Binding a mixed nonpolar and charged surface on a DUF4145 protein

The site on this DUF4145 domain-containing protein from Burkholderiales posed a problem of mixed chemistry. Nonpolar side chains on its helices and loops lay among serines, asparagines and charged groups, so a binder had to cover greasy surface without stranding polar atoms away from water. All structures and outcomes here were computed, and none rests on a binding measurement.

Target sequence: MNTIHVPPEMAIENKVLQLSRAESERGFVVLTMGYLETRLRVLIQKRRDLDGCIKELRATGMLPANLIENLDHMRKARNVFAHEWDVSSLDHERVKQHIDSLRVDPKWVMPERHHSKAYVSNVLAYTASEINREIVTREIESV

Starting 89-residue minibinder: SKLAKRYLKAAAELAESLIKEDFPQGGKLIKIIKDVIDSGKDAEDRWEKFLKVIDDDDDDDDDDLFFLLAFFISILLVLKDIEEEKKKK

Co-folded model of the target and the binder:
Amino acid sequence: MNTIHVPPEMAIENKVLQLSRAESERGFVVLTMGYLETRLRVLIQKRRDLDGCIKELRATGMLPANLIENLDHMRKARNVFAHEWDVSSLDHERVKQHIDSLRVDPKWVMPERHHSKAYVSNVLAYTASEINREIVTREIESV
Amino acid sequence: SKLAKRYLKAAAELAESLIKEDFPQGGKLIKIIKDVIDSGKDAEDRWEKFLKVIDDDDDDDDDDLFFLLAFFISILLVLKDIEEEKKKK
Repeated sequence: MNTIHVPPEMAIENKVLQLSRAESERGFVVLTMGYLETRLRVLIQKRRDLDGCIKELRATGMLPANLIENLDHMRKARNVFAHEWDVSSLDHERVKQHIDSLRVDPKWVMPERHHSKAYVSNVLAYTASEINREIVTREIESV
Repeated sequence: SKLAKRYLKAAAELAESLIKEDFPQGGKLIKIIKDVIDSGKDAEDRWEKFLKVIDDDDDDDDDDLFFLLAFFISILLVLKDIEEEKKKK
């Protein structure tokens, strides 16, 4: 039996990865958006909910504008899952409208080459990397 | 910077550990990561090769691979920043 080496700096990321492997599409979105919210709080250095983090990002411009808007689209998708007990699929009309609004750089995200969960995973992973890059660039110690 | 170097090392260690234990296609990914770190090769070219490895994967665990993207993309972006700082000096 092999044991995964988990550096302390990556403990949260590993936990999110391990938990997400068994998640439904609904659970995956809720979990990963929670992780992004945690990282956004580190970046802005304020304890706000996701909507508050996005407002702060718009006011400060700490991330590229299209990334901020993608965060807002995914916040809305997460909210549909959180509030609509009978919605569980990324393909559901009320969720898909937000997924379809995402604007991606094809250099970093491969559009339409994977089923919906794979695509959203790629978008959110790229988003996480840009947030973490900005945290590191600003030398914020909680990374 | 010191924080960037620490983050890069930690991200690479986790990515390598997860790839070795959980992903049959991981040898190609580990080689790409090591090539960028060891040789300073263009991060964008290495990212393109990474995307081709993922695109060729027909395993139902594709979602797990995309979660590793956060770590790998972070590594590539940090290396790209270091590369650009070298050009300015």

The binder began with helix 1 along the target's N-terminal segment, helix 3 beside the loop carrying target Trp108, and helix 4 across the target's helices. Each variant was built on the current lead, initially this starting design, and compared with it.

The interaction made by the Leu51→Arg, Phe71→Thr, Ile75→Tyr variant was predicted to lose strength against the starting design. Binder Leu51, in helix 3, had packed on target Met110. In helix 4, Phe71 had covered target Met10, Glu13 and Leu17, while Ile75 had no steady partner. The variant could not be placed reliably. Trading a broad ring for a small polar threonine may have cost packing, but the changes could not be separated here.

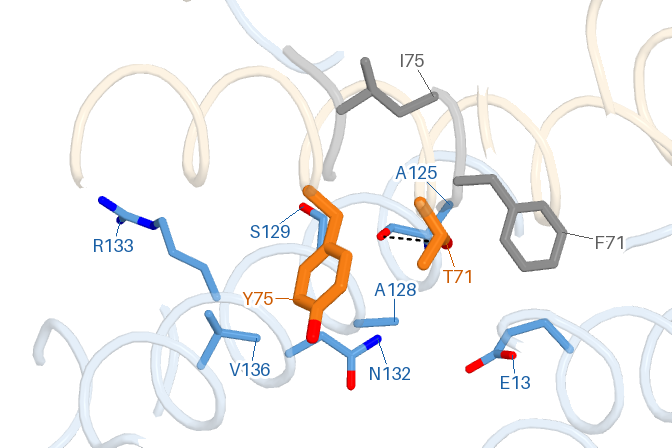
Phe71→Thr and Ile75→Tyr near target Glu13, Ser129 and Asn132, with old side chains gray, new ones orange and target residues blue. In every panel, a dashed line is a polar contact in that particular model; the description keeps to bonds found in a majority of the models.

In the Ala10→Leu, Ala70→Ser, Asp81→Glu variant, predicted recognition of the target was far poorer. Binder Ala10, in helix 1, had rested on target Pro7 and Glu9, while in helix 4 Ala70 had touched target Ala125 and Asp81 had paired with target Arg133. No dependable pose emerged. Alanines often sit where space is tight, so crowding was a possible cause.

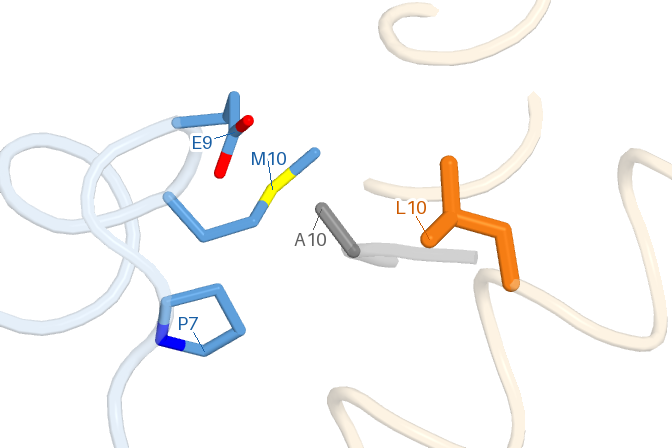
Ala10→Leu, laid onto the earlier pose, beside target Pro7, Glu9 and Met10.

In silico, Tyr7→Leu lowered affinity for the target. This helix 1 tyrosine had lain against target Met10 and Val136, and with leucine the binding mode became uncertain. Nonpolar character alone seemed insufficient, perhaps because leucine lacks the ring's reach and flat face.

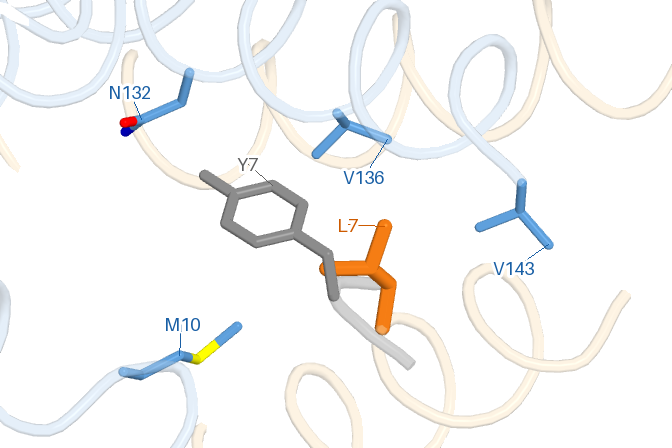
Tyr7→Leu with target Met10, Asn132 and Val136.

The Ile75→Tyr variant was a far weaker predicted binder than the starting design. The helix 4 isoleucine had made no lasting target contact, so lost contacts could not explain this, and the tyrosine version had no trustworthy pose. The larger ring may not have fitted the interface as it was then arranged.

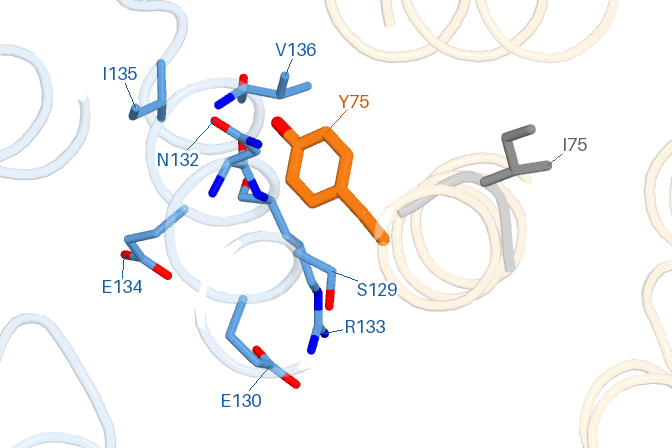
Ile75→Tyr, laid onto the earlier pose, near target Ser129, Asn132, Arg133 and Val136.

The modelled interaction also lost strength with Ala70→Ser alone. The methyl group of this helix 4 alanine had packed on target Ala125, whereas the serine variant found no clear placement. A hydroxyl pressed against nonpolar surface may have given up water without gaining a partner.

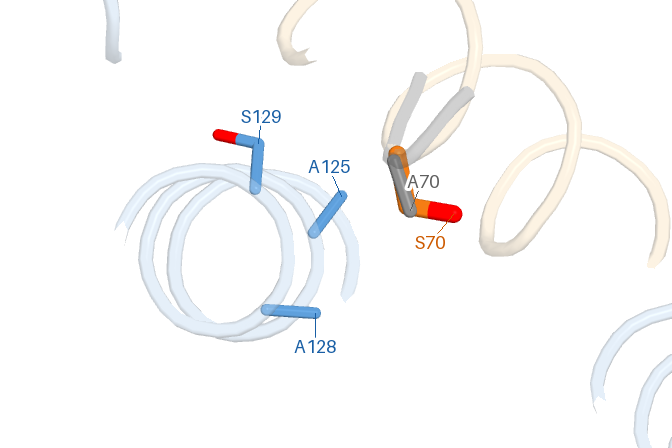
Ala70→Ser facing target Ala125, Ala128 and Ser129.

With Leu51→Arg alone, predicted recognition was better, and this variant became the current lead. Arginine kept the helix 3 contact with target Met110, as its long aliphatic stem allows, but the whole pose shifted. Binder Tyr7 gained a hydrogen bond to target Asn132, and binder Ala10 and Glu13 reached target Met10 and Pro7, respectively. Packing on target Trp108, Lys117 and Ala118 was reduced. The arginine formed no salt bridge, so the benefit may have come from the repositioning.

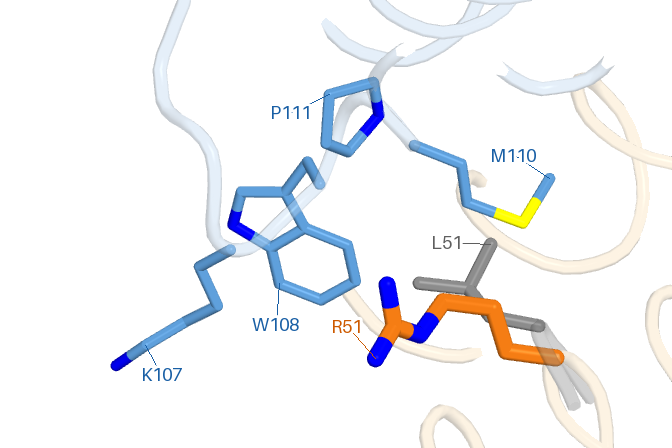
Leu51→Arg beside target Lys107, Trp108, Met110 and Pro111.

Together, Arg51→Lys, Phe66→Leu and Ser74→Lys were computed to lower affinity sharply. Binder Arg51 had lain on target Met110. In helix 4, Phe66 had occupied a pocket formed by target Phe28, Thr32, Ser121, Leu124 and Ala125, and Ser74 had hydrogen-bonded to target Ser129. The new complex was too uncertain to read. A long, charged lysine seemed ill suited to the serine's close contact, though no change was isolated.

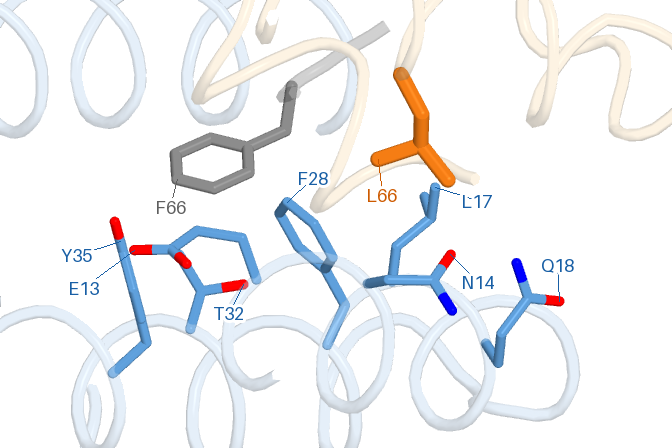
Phe66→Leu, laid onto the earlier pose, with target Leu17, Phe28, Thr32 and Tyr35.

The Asp22→Tyr, Ile73→Phe, Asp81→Glu variant was a stronger predicted binder and took over as the current lead. In helix 1, Tyr22 replaced a salt bridge to target Arg21 with packing on that arginine and a hydrogen bond to target Gln18. Tyrosine suits such a spot, offering both a flat face and a hydroxyl. In helix 4, Phe73 gave up isoleucine's contacts with target Trp108, Tyr126 and Ser129, and Glu81 only grazed target Arg133, losing aspartate's salt bridge there and its hydrogen bond to target Thr137. Tyr22 was the most visible gain, but the credit belonged to the set.

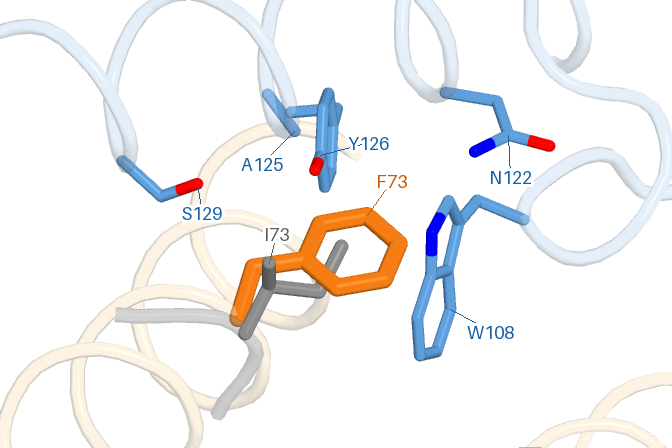
Ile73→Phe near target Trp108, Tyr126 and Ser129.

The interaction made by the Glu13→Lys variant kept about the same predicted strength, and the change was not retained. The helix 1 glutamate had packed on and hydrogen-bonded to target His5, whereas lysine leaned on target Pro7. Tolerance of a charge reversal suggested that this hydrogen bond contributed little.

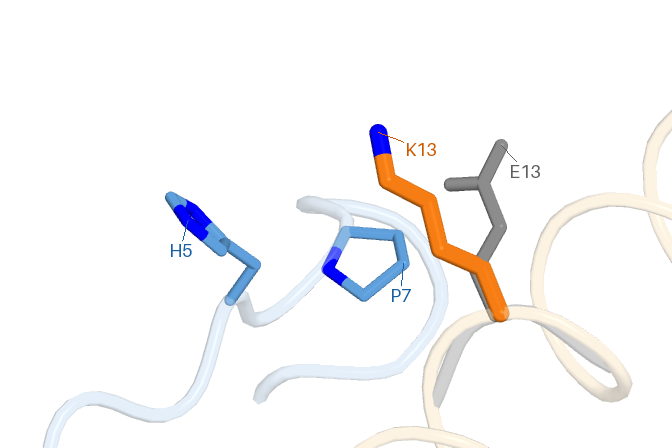
Glu13→Lys beside target His5 and Pro7.

In the Leu14→Phe, Trp47→Ile, Phe67→Tyr variant, modelled recognition was poorer. In helix 1, Phe14 kept leucine's contacts with target Val6, Met10 and Asn14 and spread onto target Ile4, Pro7 and Glu13. In helix 3, Ile47 still touched target Trp108 but could not replace tryptophan's hydrogen bond to the backbone of target Lys107. In helix 4, Tyr67 left target Leu17 for Ala118, Ser121 and Asn122. Binder Arg51 gained a hydrogen bond to the target backbone, while Tyr22 lost its bond to target Gln18. Broader contact did not bring a better prediction.

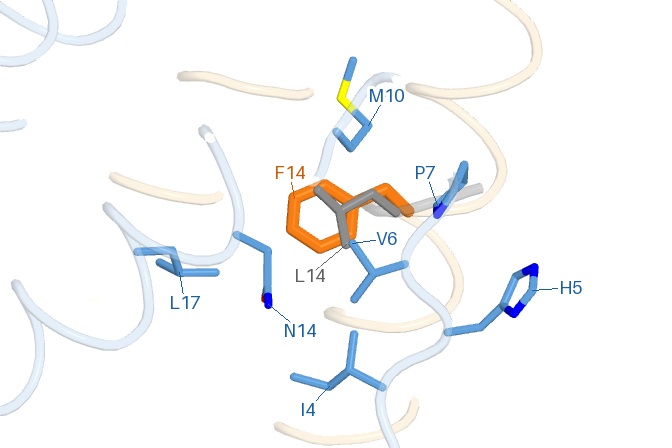
Leu14→Phe among target Ile4, Val6, Pro7, Met10 and Asn14.

In silico, Tyr7→Lys with Ala11→Glu greatly lowered affinity. Both helix 1 residues had packed on target Met10, with Tyr7 also reaching target Val136, and without them no convincing pose remained. Placing charges against this nonpolar patch was probably costly, and the result agreed with the earlier loss on removing the tyrosine ring.

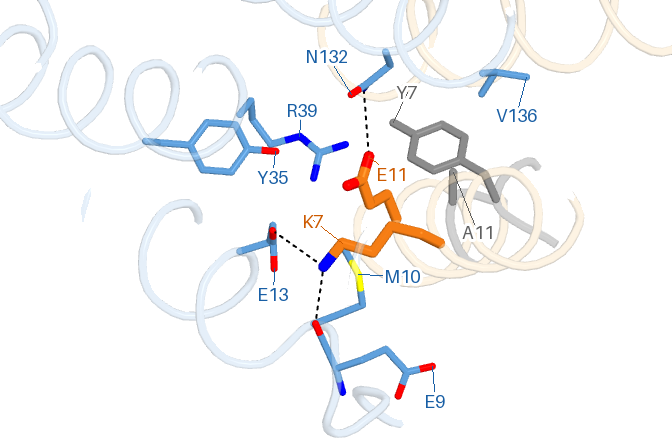
Tyr7→Lys and Ala11→Glu near target Glu9, Met10 and Val136.

The Phe67→His variant was about equal to the current lead in predicted binding and was set aside. Histidine preserved the helix 4 contact with target Leu17, although binder Tyr22 lost its hydrogen bond to target Gln18. In this pose, a smaller and more polar ring apparently sufficed.

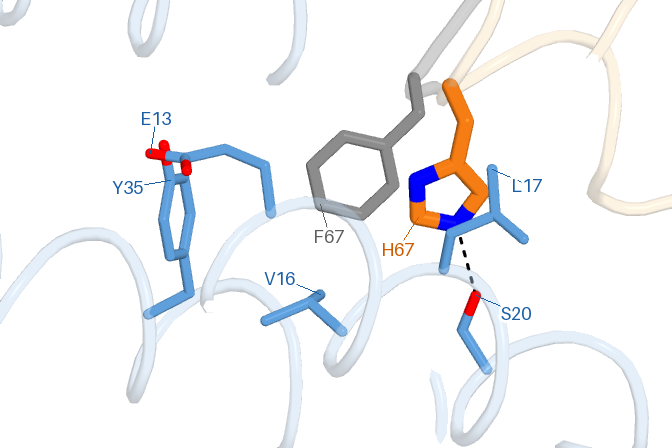
Phe67→His with target Val16, Leu17 and Ser20.

The interaction made by the Phe66→Asn, Ile75→Tyr variant was predicted to gain strength, making it the current lead. In helix 4, Phe66 had by then been touching only target Ser121, and the smaller, polar asparagine met both Ser121 and Ala118. Where Ile75 had lacked a partner, Tyr75 packed on target Met10, Ser129 and Asn132 and made a backbone hydrogen bond with Ser129. Binder Ala70 reached target Asn122 and binder Ser74 reached target Trp108 and Tyr126, while contacts with target His5, Val6 and Lys107 were lost. The same tyrosine had been very damaging in the starting design, so Asn66 or the intervening changes may have let helix 4 settle where the ring could fit.

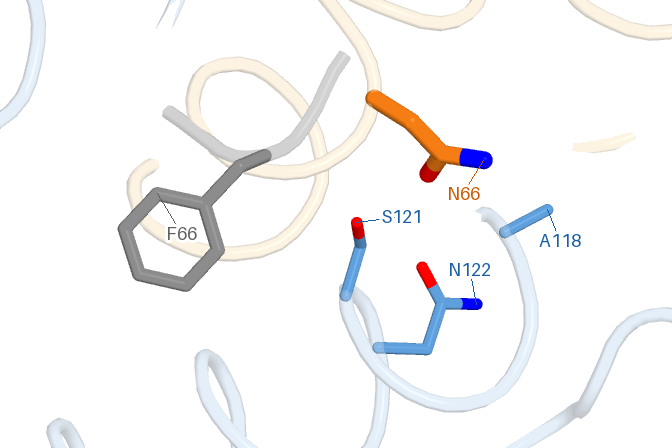
Phe66→Asn, with the old binder laid onto the new pose, beside target Ala118, Ser121 and Asn122.

With Leu14→Phe alone, computed recognition was poorer. Leucine had touched target Met10 and Asn14, and the ring again extended over target Ile4, Val6, Pro7 and Glu13. Nearby helix 1 residues regained hydrogen bonds to target His5, but binder Tyr7 lost target Val136, Tyr22 lost its bond to target Gln18, and Phe67 lost target Leu17. The extra bulk seemed to buy local contact at the expense of the fit elsewhere.

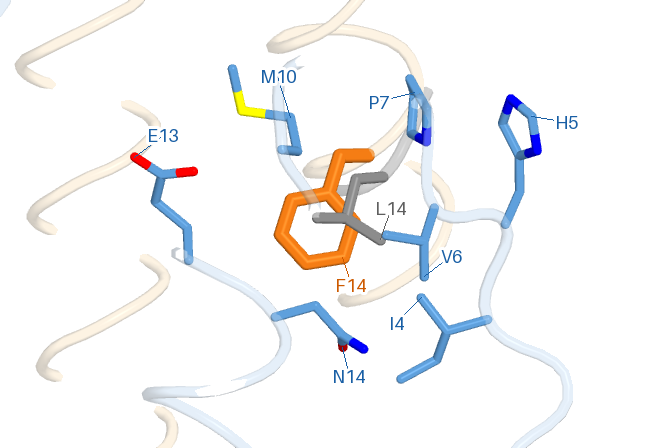
Leu14→Phe against target Ile4, Val6, Pro7, Met10 and Glu13.

Combining Ala10→Leu, Trp47→Ile and Ser74→Leu was predicted to lower affinity steeply. Binder Ala10 had sat on target Pro7 and Glu9, Trp47 on target Val109 and Tyr126, and Ser74 against target Trp108 and Tyr126 with a hydrogen bond to Ser129. The variant's position on the target was unresolved. Enlarging small residues while shrinking a large one may have spoiled the shape match, though the individual costs were unknown.

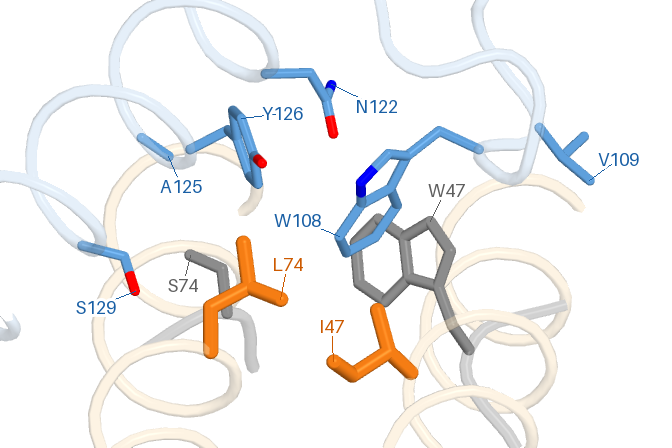
Ser74→Leu and Trp47→Ile near target Trp108, Val109, Tyr126 and Ser129.

The Phe67→Tyr variant was a weaker predicted binder than the current lead. This helix 4 phenylalanine now filled the pocket of target Leu17, Phe28, Thr32, Ser121, Leu124 and Ala125. Tyrosine lost Thr32 and Leu124 and formed no hydrogen bond, while binder Leu14 regained target Val6. Since histidine had been tolerated in an earlier pose, the trouble may have been the added length of the hydroxyl as much as its polarity.

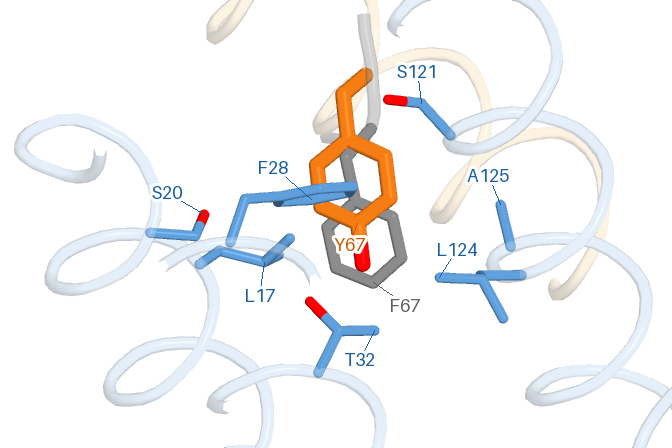
Phe67→Tyr among target Leu17, Phe28, Thr32, Leu124 and Ala125.

The best design overall carried Asp22→Tyr, Leu51→Arg, Phe66→Asn, Ile73→Phe, Ile75→Tyr and Asp81→Glu. Its predicted binding was far better than that of the start, with a confidently modelled interface in which binder Glu81 formed a salt bridge with target Arg133.

Final sequence: SKLAKRYLKAAAELAESLIKEYFPQGGKLIKIIKDVIDSGKDAEDRWEKFRKVIDDDDDDDDDDLNFLLAFFFSYLLVLKEIEEEKKKK

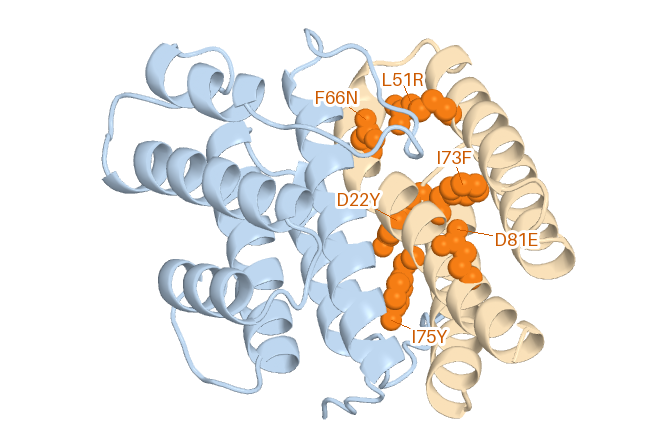
The final complex, with the target pale blue, the binder pale orange and side chains that differ from the start as orange spheres.

Overall, the predictions favored rings over the target's nonpolar patches: binder Tyr7 by target Val136, Phe67 in the pocket between target Leu17, Phe28 and Leu124, and, in the later designs, Tyr75 by target Met10 and Asn132. They favored leucine over phenylalanine at binder position 14, alanine over serine at 70, and arginine over leucine at 51. Evidence from grouped changes, and therefore less certain, supported Tyr22 against target Gln18 and Arg21, Asn66 by target Ser121, and keeping Phe71, Trp47 and the small Ala10, Ala11 and Ser74. Binder position 13 accepted either charge.

The predictions disfavored charges against target Met10, added bulk at close contacts, and extra hydroxyls at binder positions 67 and 70. Because the pose moved as changes accumulated, a side chain's predicted value depended on the design that carried it.